# Substitutions in a minibinder against a Streptomyces YrhB domain-containing protein

Target, a YrhB domain-containing protein from Streptomyces: MIPESRARKIAEEFLAASRKAGEPELAIDWERGRVKSGVLVAPYNSVRFLQTRAPRDQLLDCWPILVDMSTGRARFGLLEERDFWR

Starting minibinder: MKRISDVLSDREKEMIIEMLDIRIEYIETNGGDDPPGREDLEYLKEYKKRLERLIKEDAEYKELLNMLLRIAAELGLKFSRNFKEILEKLKSQ

Backbone model:
């Protein structure tokens, strides 16, 4: 198992690498990050939303980054996995 | 005359409803006594019912697109990559 600090770095690198042109600036919401069943669950949203917490600033289609702590592999969660990562 | 199911997968239909649920749940959990947030909540719940009805009845896809555009304009919906693909799919029919 990799340590949580390394898993957090992996999640940040994954989000940065996945960013697409035209998207607002994104960041991981570490206040809501957690480890569950050997997976780091790293929710993310716009920097604007993380600063304001206003409902209308929230991006409504950001499924969290999941880092498998046994392999270090990162991916976006799927909607159907919601029971796990909500 | 394409129907919603001719254009969108079951997963894409679920994503449409989930986006409203995300904001509804956020306001219910974090909105407190904020009147503008509470006003949006009432509209969100009504639009959710209308979207669910359109999907259940497998309405013409343009009815869904028009309602989504109206909701986005009235309630300031914000998205990144996942929902934009759904909108572009609907617009390109």
């Amino acid at each position: 198992m990799i340590p949580e600090s390394r898993a957090r770095k992996i999640a940040e690198e994954f989000l940065a690498a996945s960013r697409k042109a035209g998207e607002p600036e994104l960041a991981i919401d570490w206040e809501r990050g957690r480890v569950k069943s050997g997976v780091l669950v790293a929710p993310y949203n716009s920097v604007r939303f993380l600063q304001t917490r206003a409902p209308r600033d929230q991006l409504l289609d950001c499924w969290p980054i999941l880092v498998d702590m046994s392999t270090g592999r990162a991916r976006f969660g799927l909607l159907e996995e919601r029971d796990f990562w909500r | 005359m394409k129907r919603i199911s001719d254009v969108l997968s079951d997963r894409e239909k679920e994503m449409i409803i989930e986006m409203l649920d995300i904001r509804i749940e956020y306001i219910e959990t974090n909105g407190g006594d904020d009147p503008p947030g509470r006003e949006d909540l009432e509209y969100l719940k009504e639009y959710k019912k209308r979207l669910e009805r359109l999907i259940k009845e497998d309405a013409e896809y343009k009815e869904l697109l028009n309602m989504l555009l109206r909701i986005a304009a009235e309630l300031g919906l914000k998205f990144s990559r996942n929902f934009k693909e759904i909108l572009e799919k609907l617009k390109s029919q």

All structures and effects described here are computed predictions about the interface, not measurements.

## Arg81Met

What happens when binder loop residue Arg81 becomes methionine?

Prediction: The effect is negative. Arg81 forms a salt bridge with target Glu23 and a hydrogen bond to the target's Ser18 backbone. Methionine only rests against target Lys20 and Glu23, so the lost polar bonds probably matter. The starting design remains the baseline, which only an improved variant replaces.

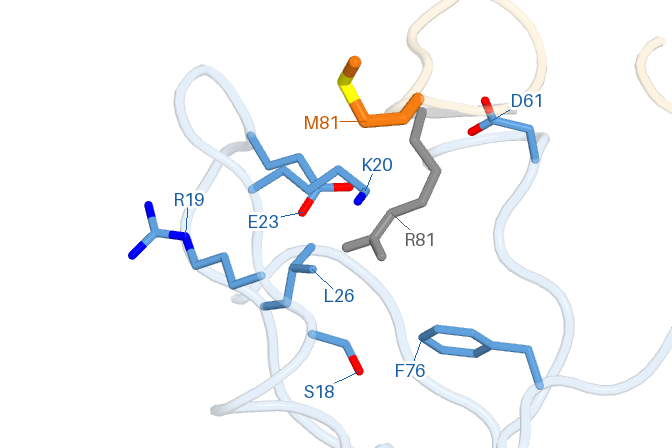
Arg81Met, with the old side chain gray, the new one orange, and target residues including Ser18, Lys20 and Glu23 blue. Dashes in these pictures mark polar contacts in a single prediction; some don't hold up in repeat predictions, and the text doesn't count them.

## Met15Gln/Glu18Asp

How do glutamine at 15 and aspartate at 18 fare in the binder's first helix?

Prediction: The effect is about neutral, and the baseline stays. Gln15 lies against target Trp63 and Leu79, as methionine does. The shorter Asp18 loses target Trp63 but keeps the salt bridges to target Arg82 and Arg86, which may explain the tolerance.

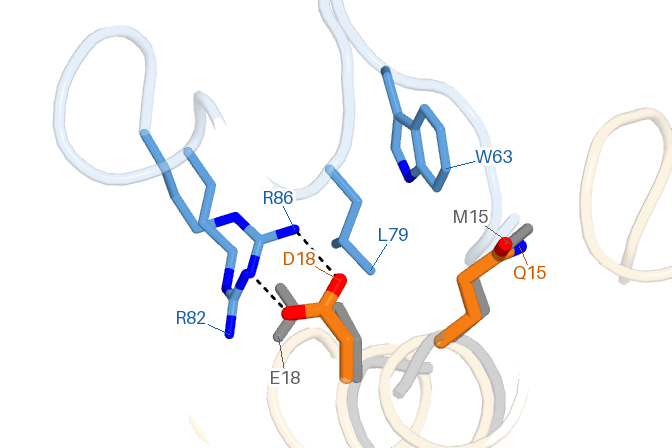
Met15Gln/Glu18Asp with target Trp63, Leu79, Arg82 and Arg86.

## Ser80His

What does histidine do in place of binder loop residue Ser80?

Prediction: This variant is more likely to bind, by the model. Serine's side-chain hydrogen bond to target Asp61 goes, while the backbone bond stays. Histidine hydrogen-bonds to target Glu23 and Tyr44 and nestles against Leu26, Tyr44 and Cys62, suggesting that its polar ring fills space serine cannot reach. His80 joins the baseline.

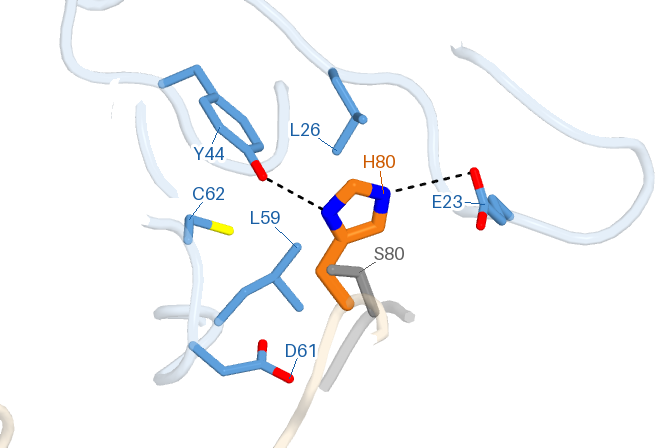
Ser80His with target Glu23, Leu26, Tyr44, Asp61 and Cys62.

## Glu18Asn/Lys78Gln

What if binder Glu18 and Lys78 become neutral amides?

Prediction: The effect is strongly negative. Asn18 has no lasting contact, giving up the salt bridges to target Arg82 and Arg86. Gln78 keeps the backbone bond to target Leu60 but loses the salt bridge to Asp57. Either loss could contribute.

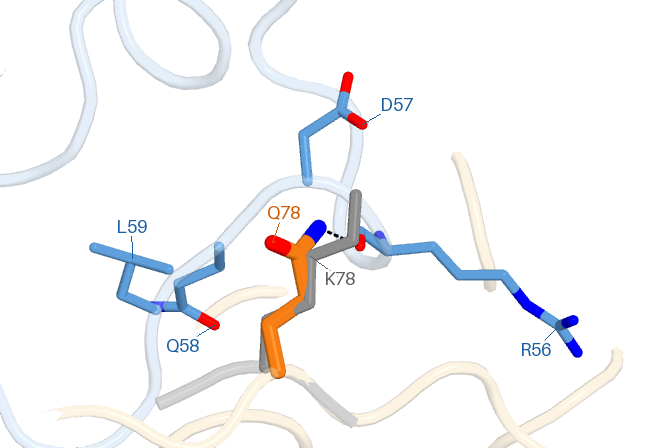
Lys78Gln with target Arg56, Asp57 and Leu59.

## Ile27Leu/Leu77Asp

How does the binder respond to leucine at helix position 27 and aspartate at loop position 77?

Prediction: By the model, it is far less likely to bind. In the baseline, Ile27 touches target Pro55 and Leu77 touches target Leu60. The variant cannot be placed reliably, so its contacts offer no explanation, though a charge beside hydrophobic Leu60 is plausibly costly.

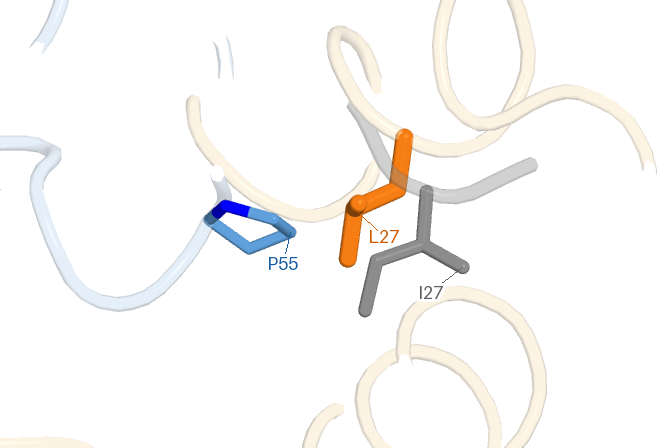
Ile27Leu with target Pro55.

## Ile22Tyr/Pro36Arg

What follows from tyrosine at binder helix position 22 and arginine at loop position 36?

Prediction: A large negative effect follows. Tyr22 keeps target Leu60 but trades Trp63 for Gln58 and Arg86. Arg36 loses proline's contact with target Pro55 and brings a positive charge near target Arg56. Repulsion and added bulk may both play a part.

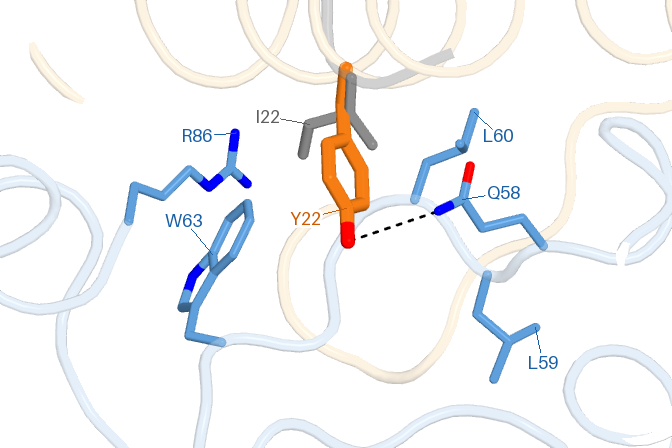
Ile22Tyr with target Gln58, Leu60, Trp63 and Arg86.

## Met19Val/Ile22Val

What do valines at 19 and 22 do in the binder's first helix?

Prediction: Their effect is positive, and both enter the baseline. Met19 only grazes target Leu60, whereas Val19 sits against it. Val22 keeps that leucine but loses target Trp63. A closer fit around Leu60 may be the reason, though neither substitution is tested alone.

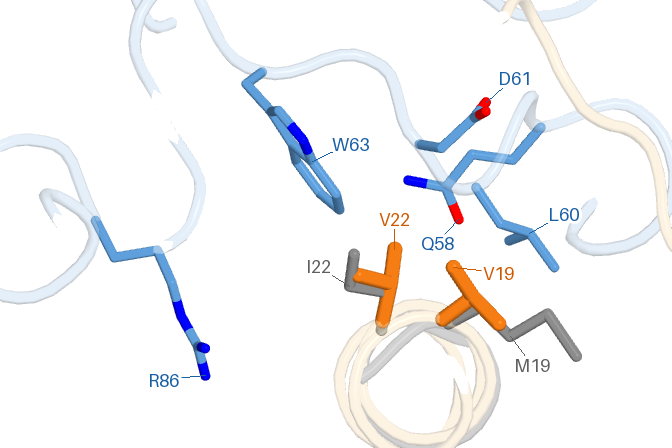
Met19Val/Ile22Val with target Leu60, Asp61 and Trp63.

## Glu14Lys/Arg81Lys

What if lysine replaces both Glu14 and Arg81 in the binder?

Prediction: The model makes binding less likely. Lys14, on the first helix, loses glutamate's salt bridge to target Arg82. Lys81 retains the backbone bond to target Asp61 but drops Ser18, Lys20 and Glu23, so positive charge alone apparently cannot reproduce arginine's contacts.

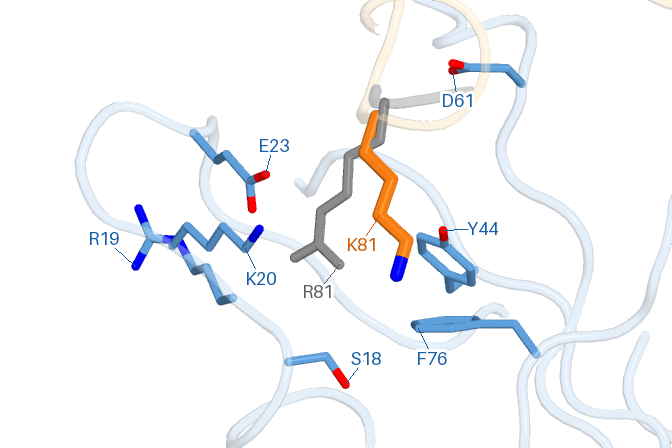
Arg81Lys with target Ser18, Lys20, Glu23 and Asp61.

## Met15Tyr/Lys78Trp

How do aromatic rings fare at binder positions 15 and 78?

Prediction: The effect is strongly negative. Tyr15 adds hydrogen bonds to target Asp61 and Trp63, and Trp78 adds one to the target's Arg56 backbone. However, binder Glu14 and Glu18 both lose their salt bridges to target Arg82, perhaps because the extra bulk shifts the helix.

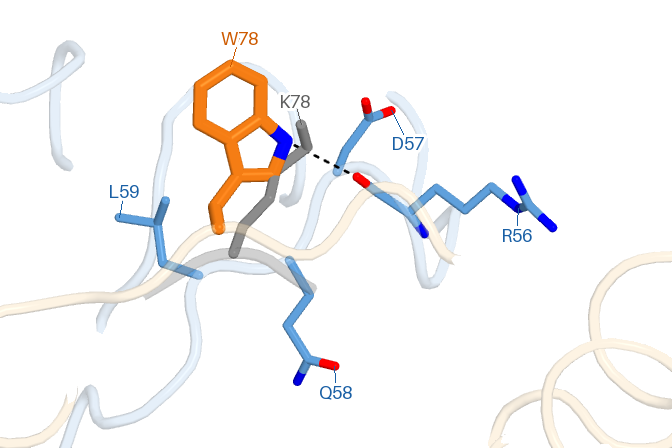
Lys78Trp with target Arg56, Asp57 and Leu59.

## Met15Phe/Val22Ala

What comes of enlarging binder residue 15 to phenylalanine while trimming 22 to alanine?

Prediction: Binding becomes much less likely, by the model. Baseline Met15 lies on target Trp63 and Leu79, and Val22 on target Leu60. No trustworthy arrangement emerges for the variant, leaving the cause open.

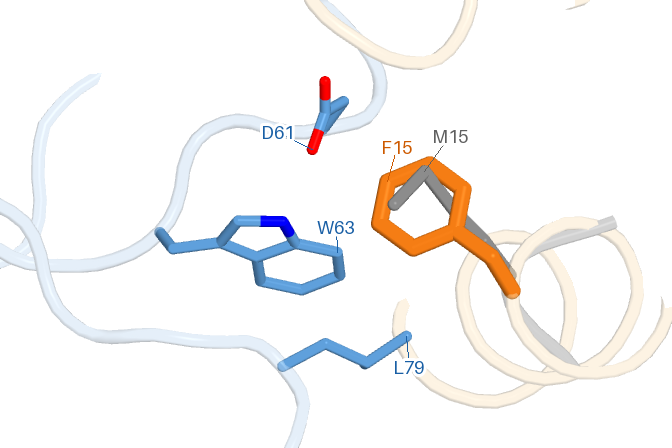
Met15Phe with target Asp61, Trp63 and Leu79.

## Leu77Val/Arg81Lys

What happens with valine at 77 and lysine at 81 in the binder's loop?

Prediction: The effect is large and negative. Val77 still meets target Leu60, but binder Phe79 no longer does. Lys81 keeps the bond to target Ser18 while losing Lys20, Glu23 and Asp61. Together, the shorter side chains may loosen the loop's fit.

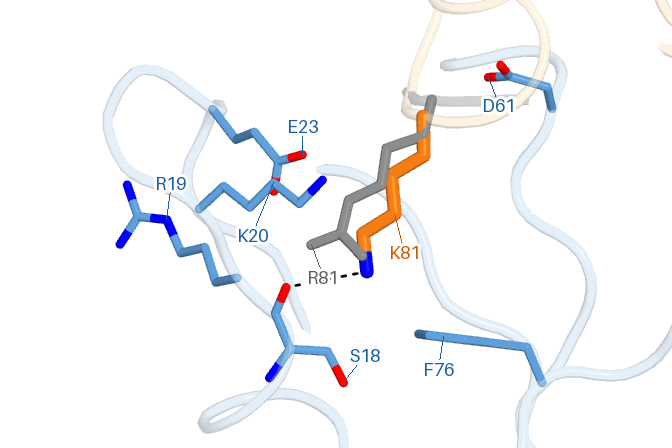
Arg81Lys with target Ser18, Lys20, Glu23 and Asp61.

## Gly31Phe/Asn82Arg

What do phenylalanine at binder loop position 31 and arginine at 82, in the fourth helix, change?

Prediction: The pair has a positive effect and joins the baseline. Glycine makes no stable contact, whereas Phe31 leans on target Pro55, as aromatic rings often do with proline. Binder Arg82 keeps asparagine's contacts with target Asp61 and Trp63. The added packing may help, but the two contributions cannot be separated.

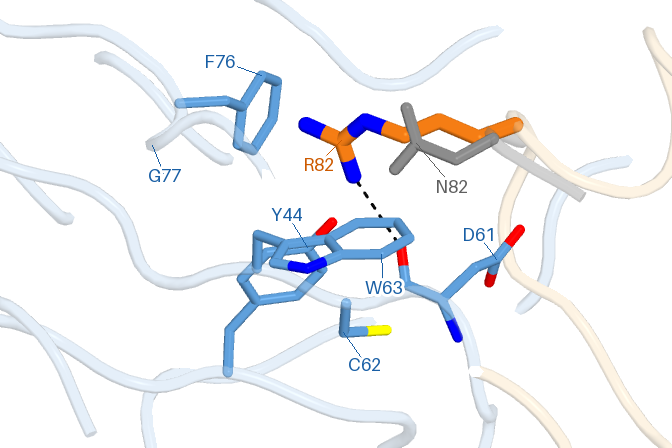
Asn82Arg with target Tyr44, Asp61, Trp63 and Phe76.

## Arg11Val/Leu77Met

How does the binder fare with valine at helix position 11 and methionine at 77?

Prediction: It is about as likely to bind, by the model, so the baseline holds. Val11 replaces the salt bridge to target Glu80 with simple packing, and Met77 takes over leucine's contact with target Leu60. That salt bridge seems dispensable in this pairing.

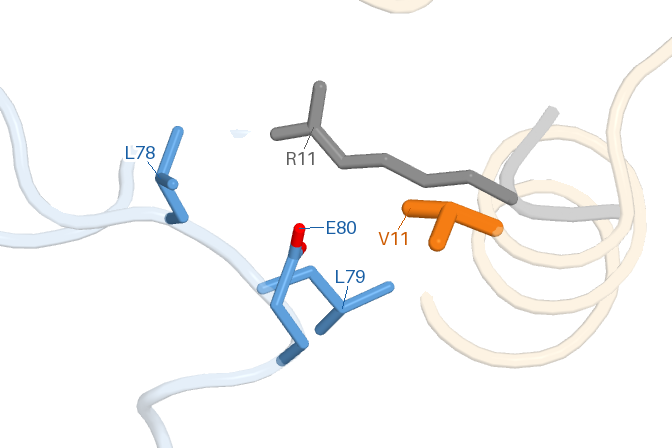
Arg11Val with target Leu78, Leu79 and Glu80.

## Glu18Phe

What if binder Glu18 becomes phenylalanine?

Prediction: The effect is essentially neutral, and Glu18 stays. The salt bridges to target Arg82 and Arg86 disappear, but the ring lies against both arginines as well as target Trp63, Leu79 and Trp85. Broader packing appears to compensate for the lost charge pairing.

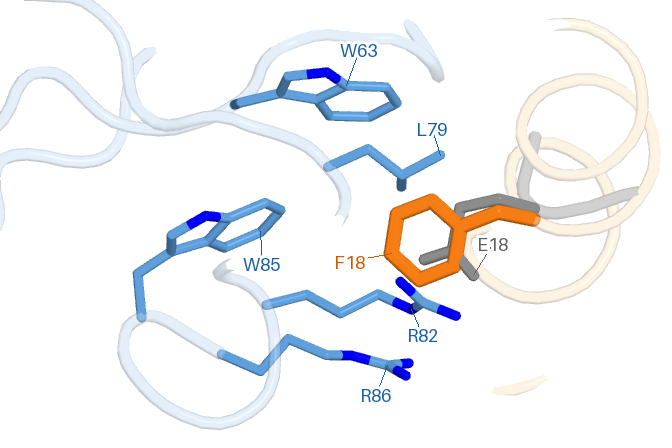
Glu18Phe with target Trp63, Leu79, Arg82, Trp85 and Arg86.

## Arg81Asp/Arg82Gln

What results when binder Arg81 and Arg82 become aspartate and glutamine?

Prediction: This variant is far less likely to bind, by the model. Asp81 loses target Ser18, Lys20 and Glu23, keeping only its backbone bond to Asp61. Gln82 hydrogen-bonds to target Trp63 but no longer packs against it or Asp61. A more negative binder surface probably suits this acidic patch poorly.

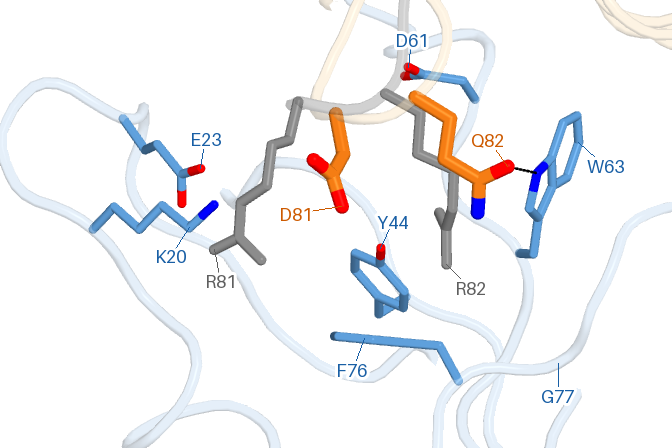
Arg81Asp/Arg82Gln with target Lys20, Glu23, Asp61 and Trp63.

## Glu18Gln/Val19Glu

What is the effect of glutamine at binder position 18 and glutamate at 19?

Prediction: It is strongly negative. Gln18 loses its salt bridges and touches only target Leu79. Glu19 keeps target Leu60 and gains hydrogen bonds to Trp63 and the Asp61 backbone, but sits near Asp61's negative charge. Repulsion and lost charge pairing may outweigh the new bonds.

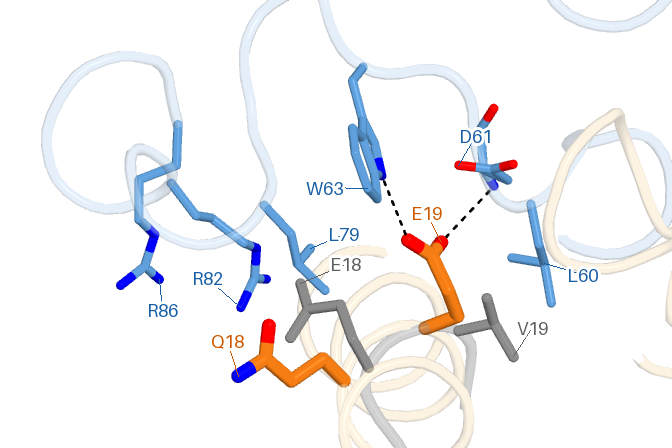
Glu18Gln/Val19Glu with target Leu60, Asp61, Trp63, Arg82 and Arg86.

## Met19Val/Ile22Val/Gly31Phe/Ser80His/Asn82Arg

The best design carries these five substitutions. By the model, it is far more likely to bind than the starting design, and its interface is predicted with confidence.

Final sequence: MKRISDVLSDREKEMIIEVLDVRIEYIETNFGDDPPGREDLEYLKEYKKRLERLIKEDAEYKELLNMLLRIAAELGLKFHRRFKEILEKLKSQ

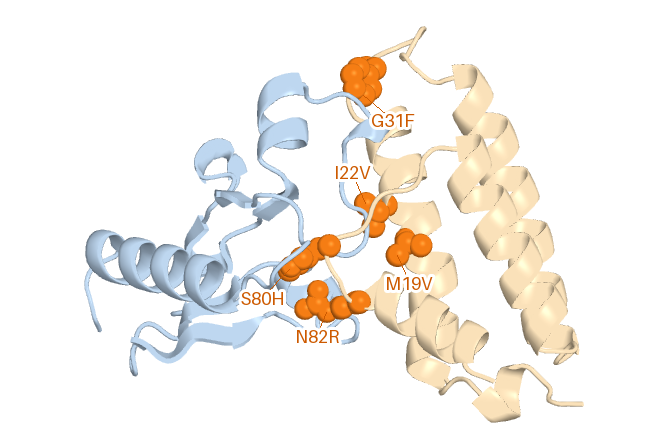
The final complex, with the target pale blue, the binder pale orange and the substituted side chains as orange spheres.

What does this target want from a binder?

The predictions favor a binder segment from 77 to 83 whose backbone hydrogen-bonds to target Leu60 and Asp61. Within it, they favor histidine at 80, reaching target Glu23 and Tyr44, and arginine at 81, reaching target Ser18 and Glu23. Leucine or methionine suits binder position 77, and arginine or asparagine makes similar contacts at 82.

Along the binder's first helix, they favor valines at 19 and 22 against target Leu60, and acids at 18 and 25 facing target Arg82 and Arg86, although phenylalanine serves about as well at 18. Flexible methionine or glutamine fits binder position 15. Binder Tyr26, Ile27, Phe31 and Pro36 give target Pro55 a largely nonpolar cover.

The predictions disfavor every tested replacement of binder Arg81. With less certainty, because these substitutions come in pairs, they also disfavor aromatic rings at binder positions 15, 22 and 78, neutral amides at 18, acids at 19 and 77, alanine at 22, valine at 77 and arginine at 36.